# Side-chain changes in a nanobody against a bacterial endonuclease

The target is a bacterial endonuclease.

Target sequence: MFHVYILESLKDKSQYVGFTQNLDLRLNYHNNKKVKSTKSKTPWKIIYTEKFDTRIEARSKEKYLKSATGRKFRKNLFRNSGD

Starting nanobody (VHH), numbered sequentially along the chain: QVQLVETGGGLVQPGGSLRLSCTASGFTDDYYFLNWVRQAPGKGLEWLSSIFSSGSNTLYADSVKGRFTISRDNAKNTLYLQMNSLQPDDTAVYFCAKQSVTGGRGNYDYWGQGTQVTVSS

The predicted pose of the binder on its target:
């Protein structure tokens, strides 16, 4: 089982897209500052997850979400008017 | 139907401690955060702490880090907030809230009614 996930920084609301076989362990890895690209903006919350049966499917979705079109999708998905 | 009910609020002296409880029922999703959020008189909502549905990932706002501890029982039906070293500016209504993350927008979907905490000499 593979999970594509989106993190949002509680520090500045920036987003990070990744995938993993274990959401809990991977979230801990990010929040223990063990990922160079995310450590300066800890702590992070998972704001989206999607499950895939295969690594190829998960990698494909991850690449999409990192693309320009995927950024537009994320912007529309996470548009909220308040608290 | 999802329900969240907070208990354990009250009056406490500065430097004191309280343990809040939130009983939860009706959840059908596997991935979510449970959150503690407070609202001080005349102020907006302030996020304090989160725990992932697995029970192992915990997050804290800087304002409460080291003083407050979020936890959840093994049955996953009760959320706790242990509050130590309470100060007058911790006076607020404290809410538990569920935040769904599977395929969703990460919004706070469900809220309890809140419990009052008053820190006063």
């Amino acid at each position: 089982m593979f999970h594509v996930y989106i993190l949002e920084s509680l520090k500045d609301k920036s987003q990070y897209v990744g995938f993993t076989q274990n959401l809990d362990l991977r979230l801990n890895y990010h929040n223990n500052k063990k990922v160079k690209s995310t450590k300066s903006k800890t702590p992070w919350k998972i704001i989206y997850t999607e499950k895939f049966d295969t690594r190829i499917e998960a990698r494909s979705k991850e690449k999409y979400l990192k693309s320009a079109t995927g950024r537009k999708f994320r912007k529309n998905l996470f548009r909220n008017s308040g608290d | 139907q999802v329900q969240l009910v907070e208990t354990g609020g009250g009056l406490v002296q500065p430097g004191g401690s309280l343990r809040l409880s939130c009983t939860a029922s009706g959840f059908t999703d596997d991935y979510y955060f449970l959150n503690w959020v407070r609202q001080a008189p005349g102020k907006g909502l302030e996020w304090l702490s989160s725990i992932f549905s697995s029970g192992s990932n915990t997050l804290y706002a800087d304002s409460v880090k080291g003083r407050f501890t979020i936890s959840r029982d093994n049955a996953k039906n009760t959320l706790y907030l242990q509050m130590n070293s309470l100060q007058p500016d911790d006076t607020a209504v404290y809410f538990c809230a569920k935040q769904s993350v599977t395929g969703g927008r990460g919004n706070y979907d469900y809220w309890g009614q809140g419990t009052q905490v008053t820190v006063s000499s």

Every structure here is a computed model, and every gain, loss or neutral effect is an estimate rather than a measurement.

## S56T+G106D+N107D

This mutant's affinity for the target is estimated to be close to that of the starting design. In CDR2, threonine preserves the hydroxyl of S56 and its hydrogen bond to target D24. In CDR3, G106 and N107 only graze target I47 and N80, and neither aspartate finds a steady partner. Binder F33 also loses contact with target L27. The starting design remains the running best.

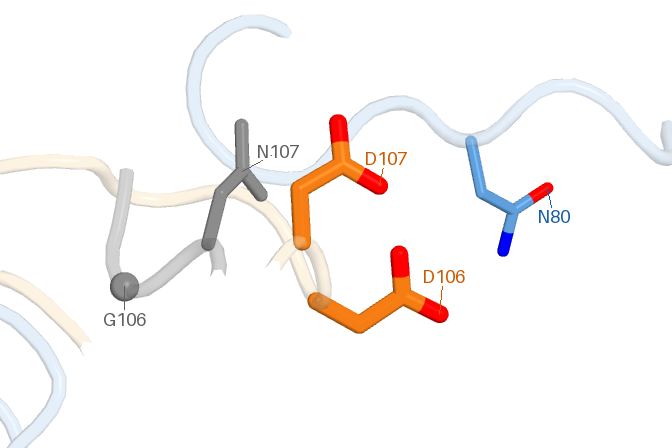
G106D and N107D near target N80, with the old binder laid onto the new pose; old side chains are gray, new ones orange and target residues blue. Only one of the repeated predictions is pictured each time, with dashes for its possible hydrogen bonds; only those that persist from model to model count as bonds in the text.

## Y31Q+F52E+R105L

The mutant is predicted to bind far worse than the running best. Before the changes, binder Y31 lies against target H3 and L23, F52 against target I46, and R105 against target L77. Afterwards the nanobody cannot be placed reliably. Trading two aromatic rings for polar groups plausibly costs hydrophobic packing, but no single change can be blamed.

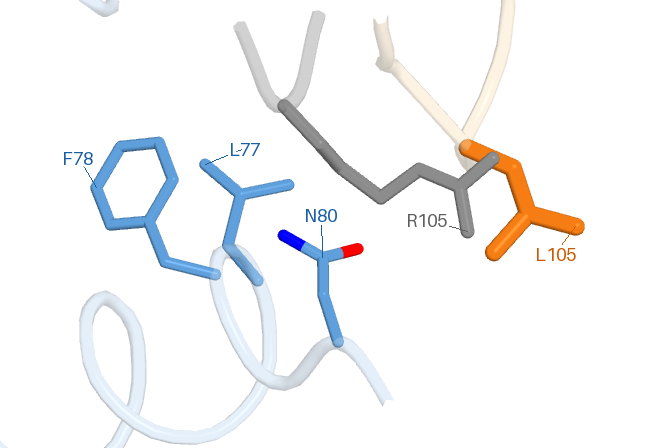
R105L with target L77, F78 and N80, the mutant laid onto the earlier design's pose.

## Q99T+T102S+G103P

In this mutant, the modelled interaction keeps about the same strength, although the pose differs. Binder Q99 hydrogen-bonds to target K45, whereas the shorter threonine has no steady contact. Proline, which lacks a backbone NH, exchanges the main-chain bond between G103 and target T49 for packing against target I47. Position 102 goes from brushing target T49 to resting on target Y48. Gains and losses may cancel, and the changes are not kept.

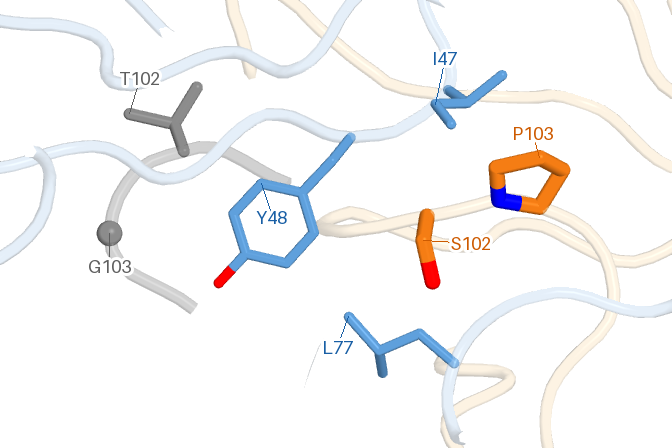
G103P and T102S with target I47, Y48 and L77, the old binder laid onto the new pose.

## N107D

The N107D change boosts predicted affinity, and this mutant becomes the running best. The asparagine skims target N80, and the aspartate skims target N80 and S81, so the contacts do not explain the gain. The same change brings no net benefit alongside S56T and G106D, which suggests that its value depends on context.

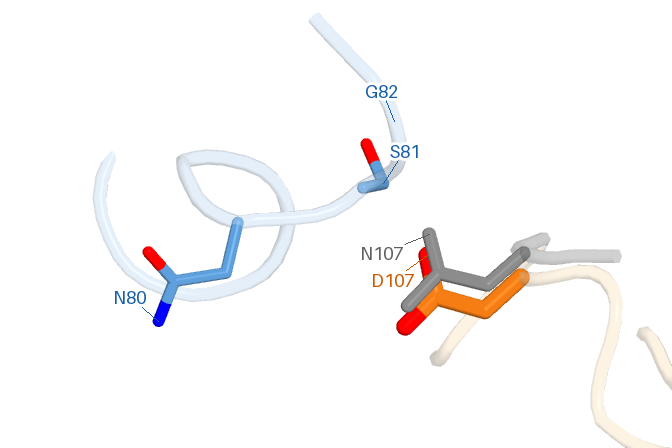
N107D beside target N80, S81 and G82.

## Y31N+L59R+G106E

With these three changes, computed binding worsens sharply, and no dependable pose emerges. In the running best, Y31 contacts target H3, L23 and T49, L59 sits against target L10 and K45, and G106 grazes target I47. Arginine at 59 would put a positive charge beside the target lysine, and asparagine at 31 removes a ring. Either could contribute, as could the added glutamate.

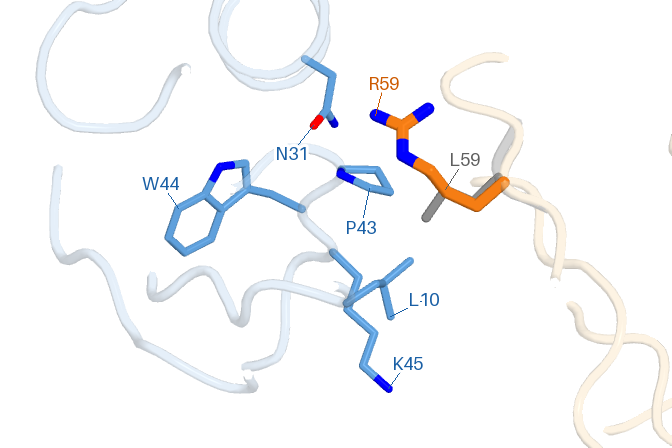
L59R among target L10, N31, P43, W44 and K45.

## F33Y+S54G

The mutant's affinity is estimated to be higher than that of the running best, and both changes carry forward. In CDR1, Y33 loses the phenylalanine's contact with target L27 but still lies on target K45 and I46, and it adds a hydrogen bond to the I46 backbone. In CDR2, G54 bonds to target D24 through its main chain, replacing the serine's bond and packing.

Nearby, binder S56 switches its hydrogen bond from target D24 to N28, binder N57 also picks up a bond to N28, and Y31 gains contact with target D24. Binder N35 and S50 release target K45. A hydroxyl that satisfies the target strand's backbone is a plausible source of the gain, though neither change is tested alone.

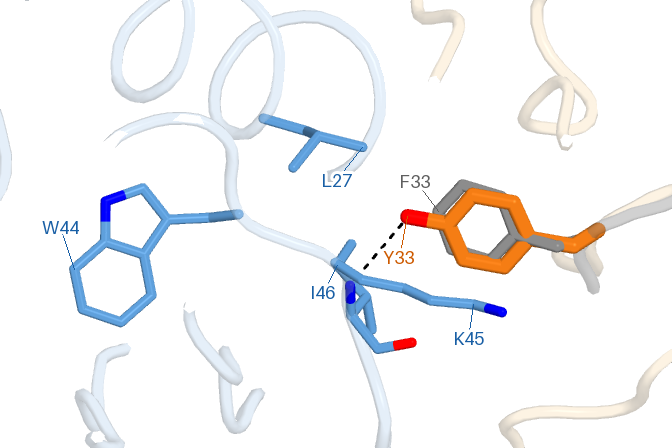
F33Y with target L27, W44, K45 and I46.

## V101Y+T102H+D107N

This mutant is predicted to bind far better and becomes the running best, with position 107 back to asparagine. Binder V101 touches target I46 and T49 and pairs with the T49 backbone. The larger Y101 spans target I46, I47, Y48 and T49 and hydrogen-bonds to the I46 backbone.

The main-chain bond from G103 to target T49 passes to G104, while binder R105 gains packing and a backbone bond at target L77. Neither H102 nor N107 holds a steady contact, so the tyrosine's wider coverage of the strand is the likeliest explanation.

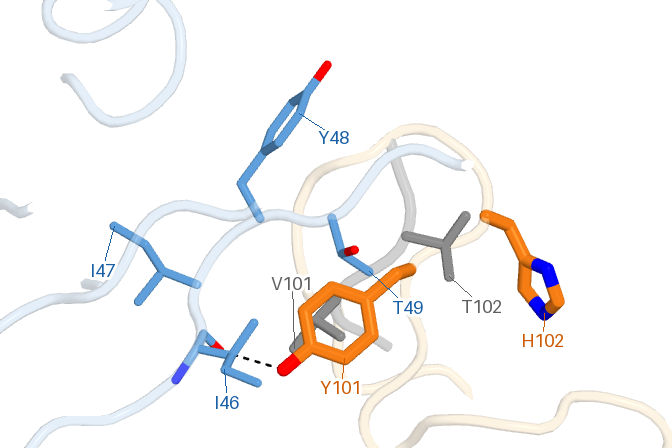
V101Y and T102H with target I46, I47, Y48 and T49.

## R105D

The R105D change compromises predicted affinity and is dropped. The arginine stretches across target L77, F78 and S81, hydrogen-bonding to S81 and the L77 backbone. Aspartate makes only glancing contact with target I47, Y48 and L77. It is probably too short for this helix and its adjoining loop, and a carboxylate cannot donate a bond to a backbone carbonyl.

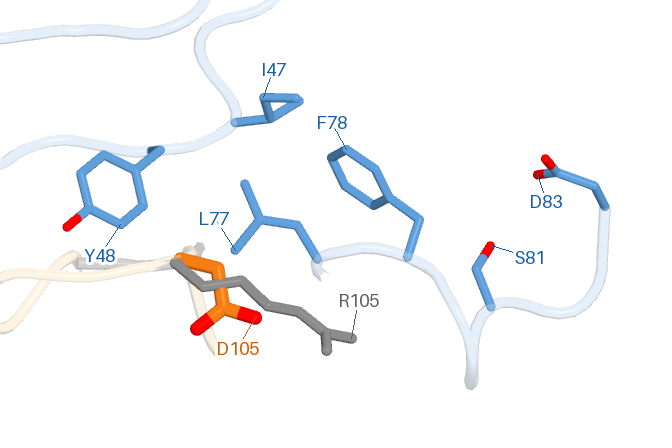
R105D with target I47, Y48, L77, F78, S81 and D83.

## N57H

For N57H, modelled binding worsens, and the running best stands. Both side chains rest on target L27, but only asparagine hydrogen-bonds to N28 and N31 of the same helix. Binder S56 also loses its bond to target N28, and Y31 its contact with target D24. The compact amide seems to fit a polar network that the bulkier ring disturbs.

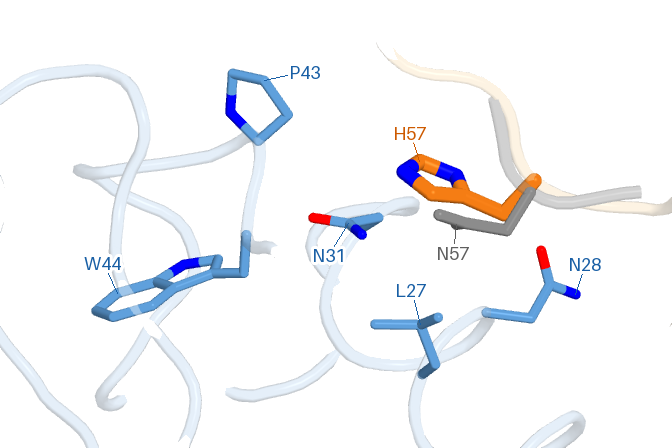
N57H with target L27, N28, N31, P43 and W44.

## N57T+Y101V

The mutant's affinity is estimated to be far lower than that of the running best. Like histidine, T57 retains target L27 but forfeits the bonds to target N28 and N31. V101 gives up target I47, Y48 and the I46 backbone bond, and pairing with target T49 shifts from G104 back to positions 101 and 103. Binder R105 loses target F78. Both loops shed contacts, so the cost may be shared.

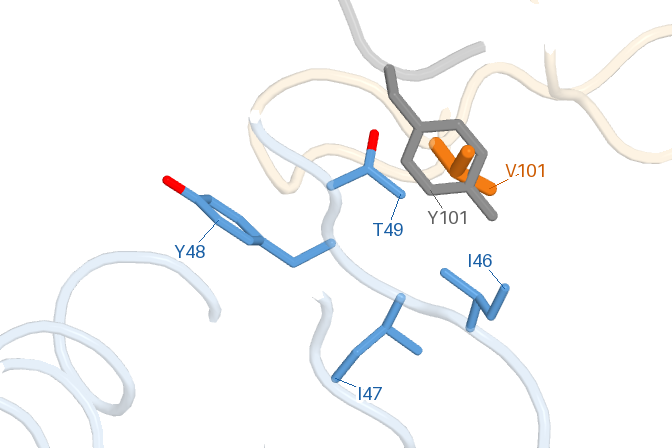
Y101V alongside target I46, I47, Y48 and T49.

## Y31D+Y101V+G103V

This mutant is expected to bind far worse than the running best. D31 retains only the tyrosine's packing against target L23, and V103 merely brushes target I47. V101 still touches target I46 through T49, but without the I46 backbone bond. The bonds from binder G54, G104 and R105 to target D24, T49 and L77 also disappear. New links, including a salt bridge from binder D30 to target K51, do not compensate. Simply touching the whole strand appears insufficient.

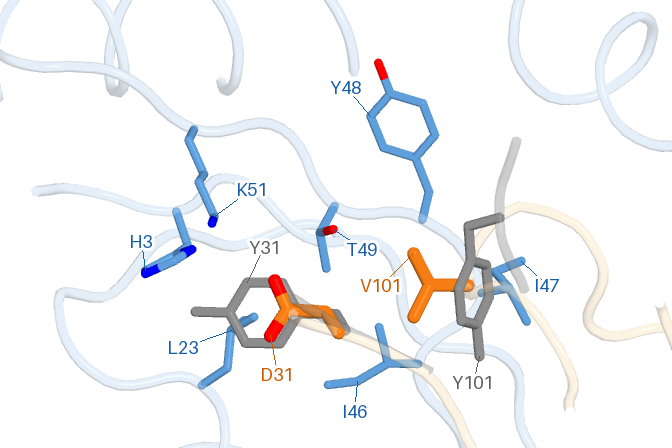
Y101V and Y31D with target H3, L23, I46 through T49 and K51, the old binder laid onto the new pose.

## F52Y+S53D+G104F

In this mutant, the computed interaction is greatly weakened, and the pose is too uncertain to read. In the running best, F52 nestles among target L23, D24, L27 and I46, S53 grazes target D24, and G104 pairs with the target T49 backbone. An aspartate at 53 could repel D24, and added bulk at 52 or 104 could crowd the interface, but these effects are not separated.

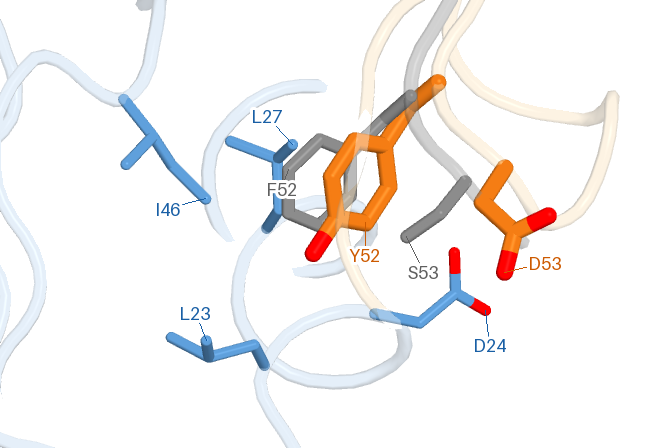
F52Y and S53D with target L23, D24, L27 and I46.

## N35D+G104W

The N35D+G104W pair severely compromises predicted affinity. D35 turns a marginal contact with target K45 into a salt bridge. W104 loses the glycine's main-chain bond to target T49 and leans on target L77, where binder R105 loses both its packing and its hydrogen bond. The indole appears to displace the arginine, and the new charge pair does not rescue the mutant.

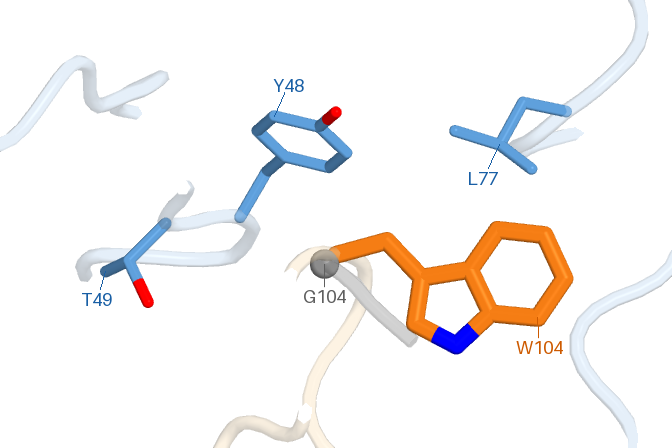
G104W with target Y48, T49 and L77.

## T58A+Y101V

With T58A+Y101V, predicted binding falls steeply. Position 58 has no steady target contact as either residue. V101 again pairs with target T49 while losing target I47, Y48 and the I46 backbone bond. Binder G104 and R105 lose their bonds to the target backbone, and framework W47 leaves target L10. This is the clearest support for tyrosine at 101, although an indirect effect of T58A remains possible.

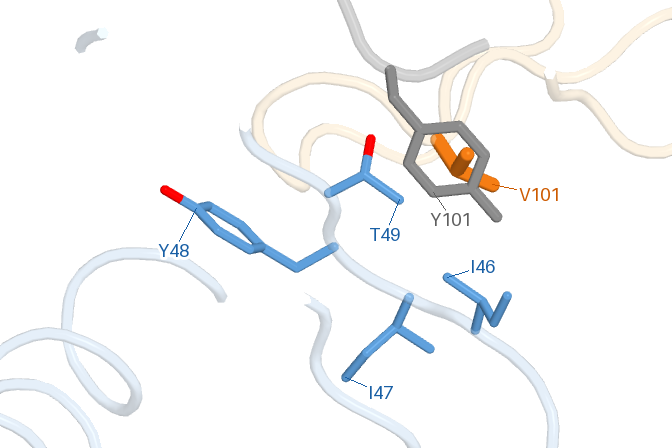
Y101V against target I46, I47, Y48 and T49.

## R105K

The R105K mutant's affinity is estimated to be close to that of the running best, which keeps its arginine. Lysine reproduces the packing against target L77 and F78 and the bonds to target S81 and the L77 backbone, missing only the S81 packing. Together with R105D, this suggests that a long, positive hydrogen-bond donor matters more than the guanidinium group itself.

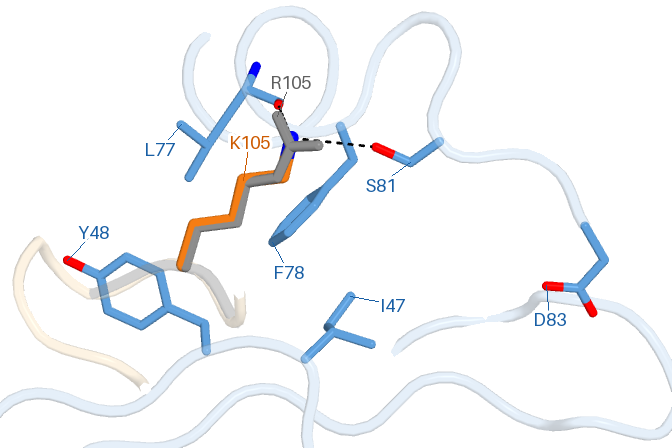
R105K with target I47, Y48, L77, F78, S81 and D83.

## Y31V

The Y31V mutant is predicted to bind about as well and is not adopted. Valine stays against target L23 but loses target H3, D24 and the L23 backbone bond, and binder G54 also releases D24. Meanwhile binder D30 forms a salt bridge with target K51, and N35 a hydrogen bond with target K45. Either these offset the losses, or a modest hydrophobic contact is enough here.

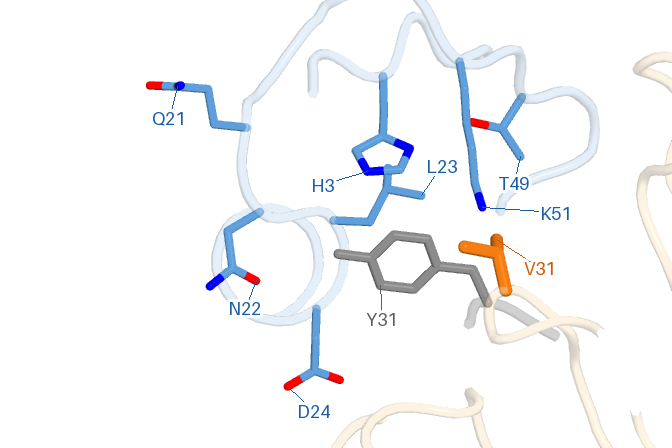
Y31V with target H3, Q21, N22, L23, D24, T49 and K51.

## Y101V+G103P

In this mutant, the modelled interaction is much weaker than in the running best. V101 pairs with the target T49 backbone but covers only I46 and T49. P103, like the glycine, hardly engages the target. Binder G104 loses its bond to target T49, and R105 its hold on target L77. Every mutant that restores V101 loses that G104 bond, suggesting that tyrosine also helps position the rest of CDR3.

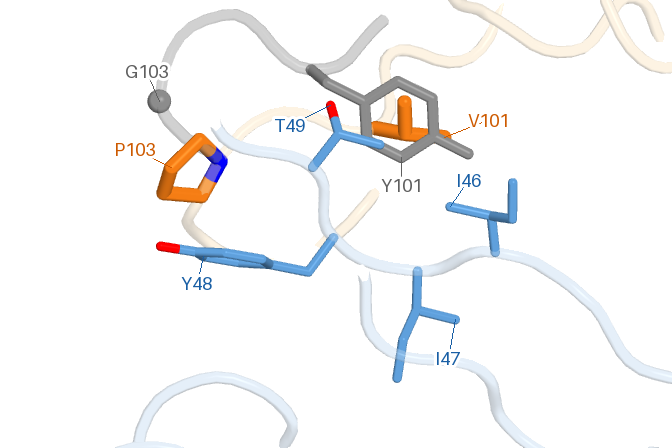
Y101V and G103P with target I46, I47, Y48 and T49.

## F52Y+R105N

These two changes cut predicted affinity sharply. Y52 gains a hydrogen bond to target D24 but loses target L23. Around it, binder G54 and Y31 lose their bonds to target D24 and L23, respectively, while D30 gains the salt bridge to target K51. N105 only skims target L77 and F78, with none of the arginine's bonds. That echoes R105D, so the loss cannot be assigned to the extra hydroxyl at 52 alone.

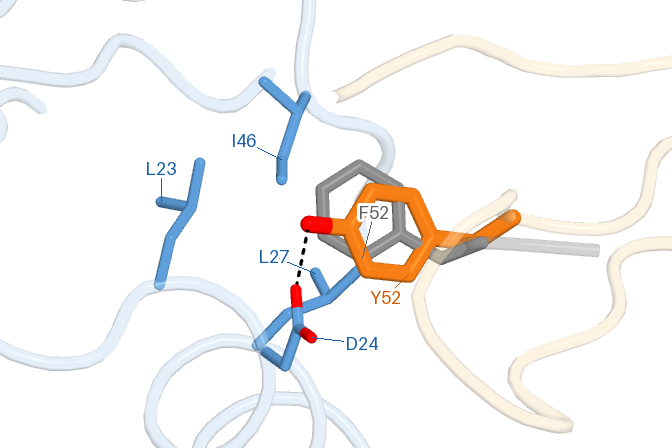
F52Y with target L23, D24, L27 and I46.

## Y33G+Y101E+R105D

For this mutant, computed binding worsens greatly, and no trustworthy pose remains. The changes remove both tyrosines that bond to the target I46 backbone, along with the arginine that reaches target L77, F78 and S81. R105D is unfavorable on its own, and stripping two rings from the strand probably compounds the loss.

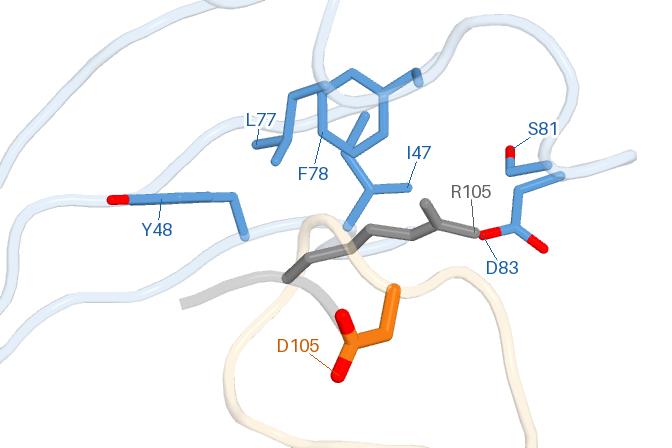
R105D with target I47, Y48, L77, F78, S81 and D83, the mutant laid onto the earlier design's pose.

## The overall best design and what the target favors

The overall best design carries F33Y+S54G+V101Y+T102H. It is predicted to bind far better than the starting design, with a confidently modelled interface.

Final sequence: QVQLVETGGGLVQPGGSLRLSCTASGFTDDYYYLNWVRQAPGKGLEWLSSIFSGGSNTLYADSVKGRFTISRDNAKNTLYLQMNSLQPDDTAVYFCAKQSYHGGRGNYDYWGQGTQVTVSS

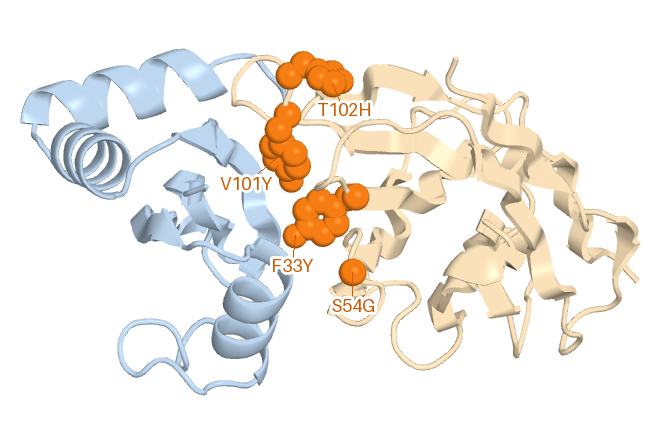
The whole final complex, with the target pale blue, the binder pale orange and side chains that differ from the start as orange spheres.

The predictions favor a binder that covers the target strand from K45 to T49 and hydrogen-bonds to its backbone. Tyrosines at binder positions 33 and 101 do both, with the stronger evidence at 101. Glycines at 104 and 106 add main-chain pairing with target T49 and I47.

On one flank, the models prefer a long, positive arginine or lysine at 105 to reach target L77, F78 and S81. On the other, they favor asparagine at 57 for target N28 and N31. Binder F52 and L59 supply hydrophobic packing, though neither is changed alone. Position 31 accepts valine as well as tyrosine, and H102 has no evident contact role.

The predictions argue against valine in place of Y101, a short side chain at 105 and histidine at 57. Less certainly, because these changes come in combinations, they disfavor bulky rings at 104 and new charges at 52, 53 or 59. An added salt bridge does not make up for losing the CDR3 bonds to the target backbone in these models.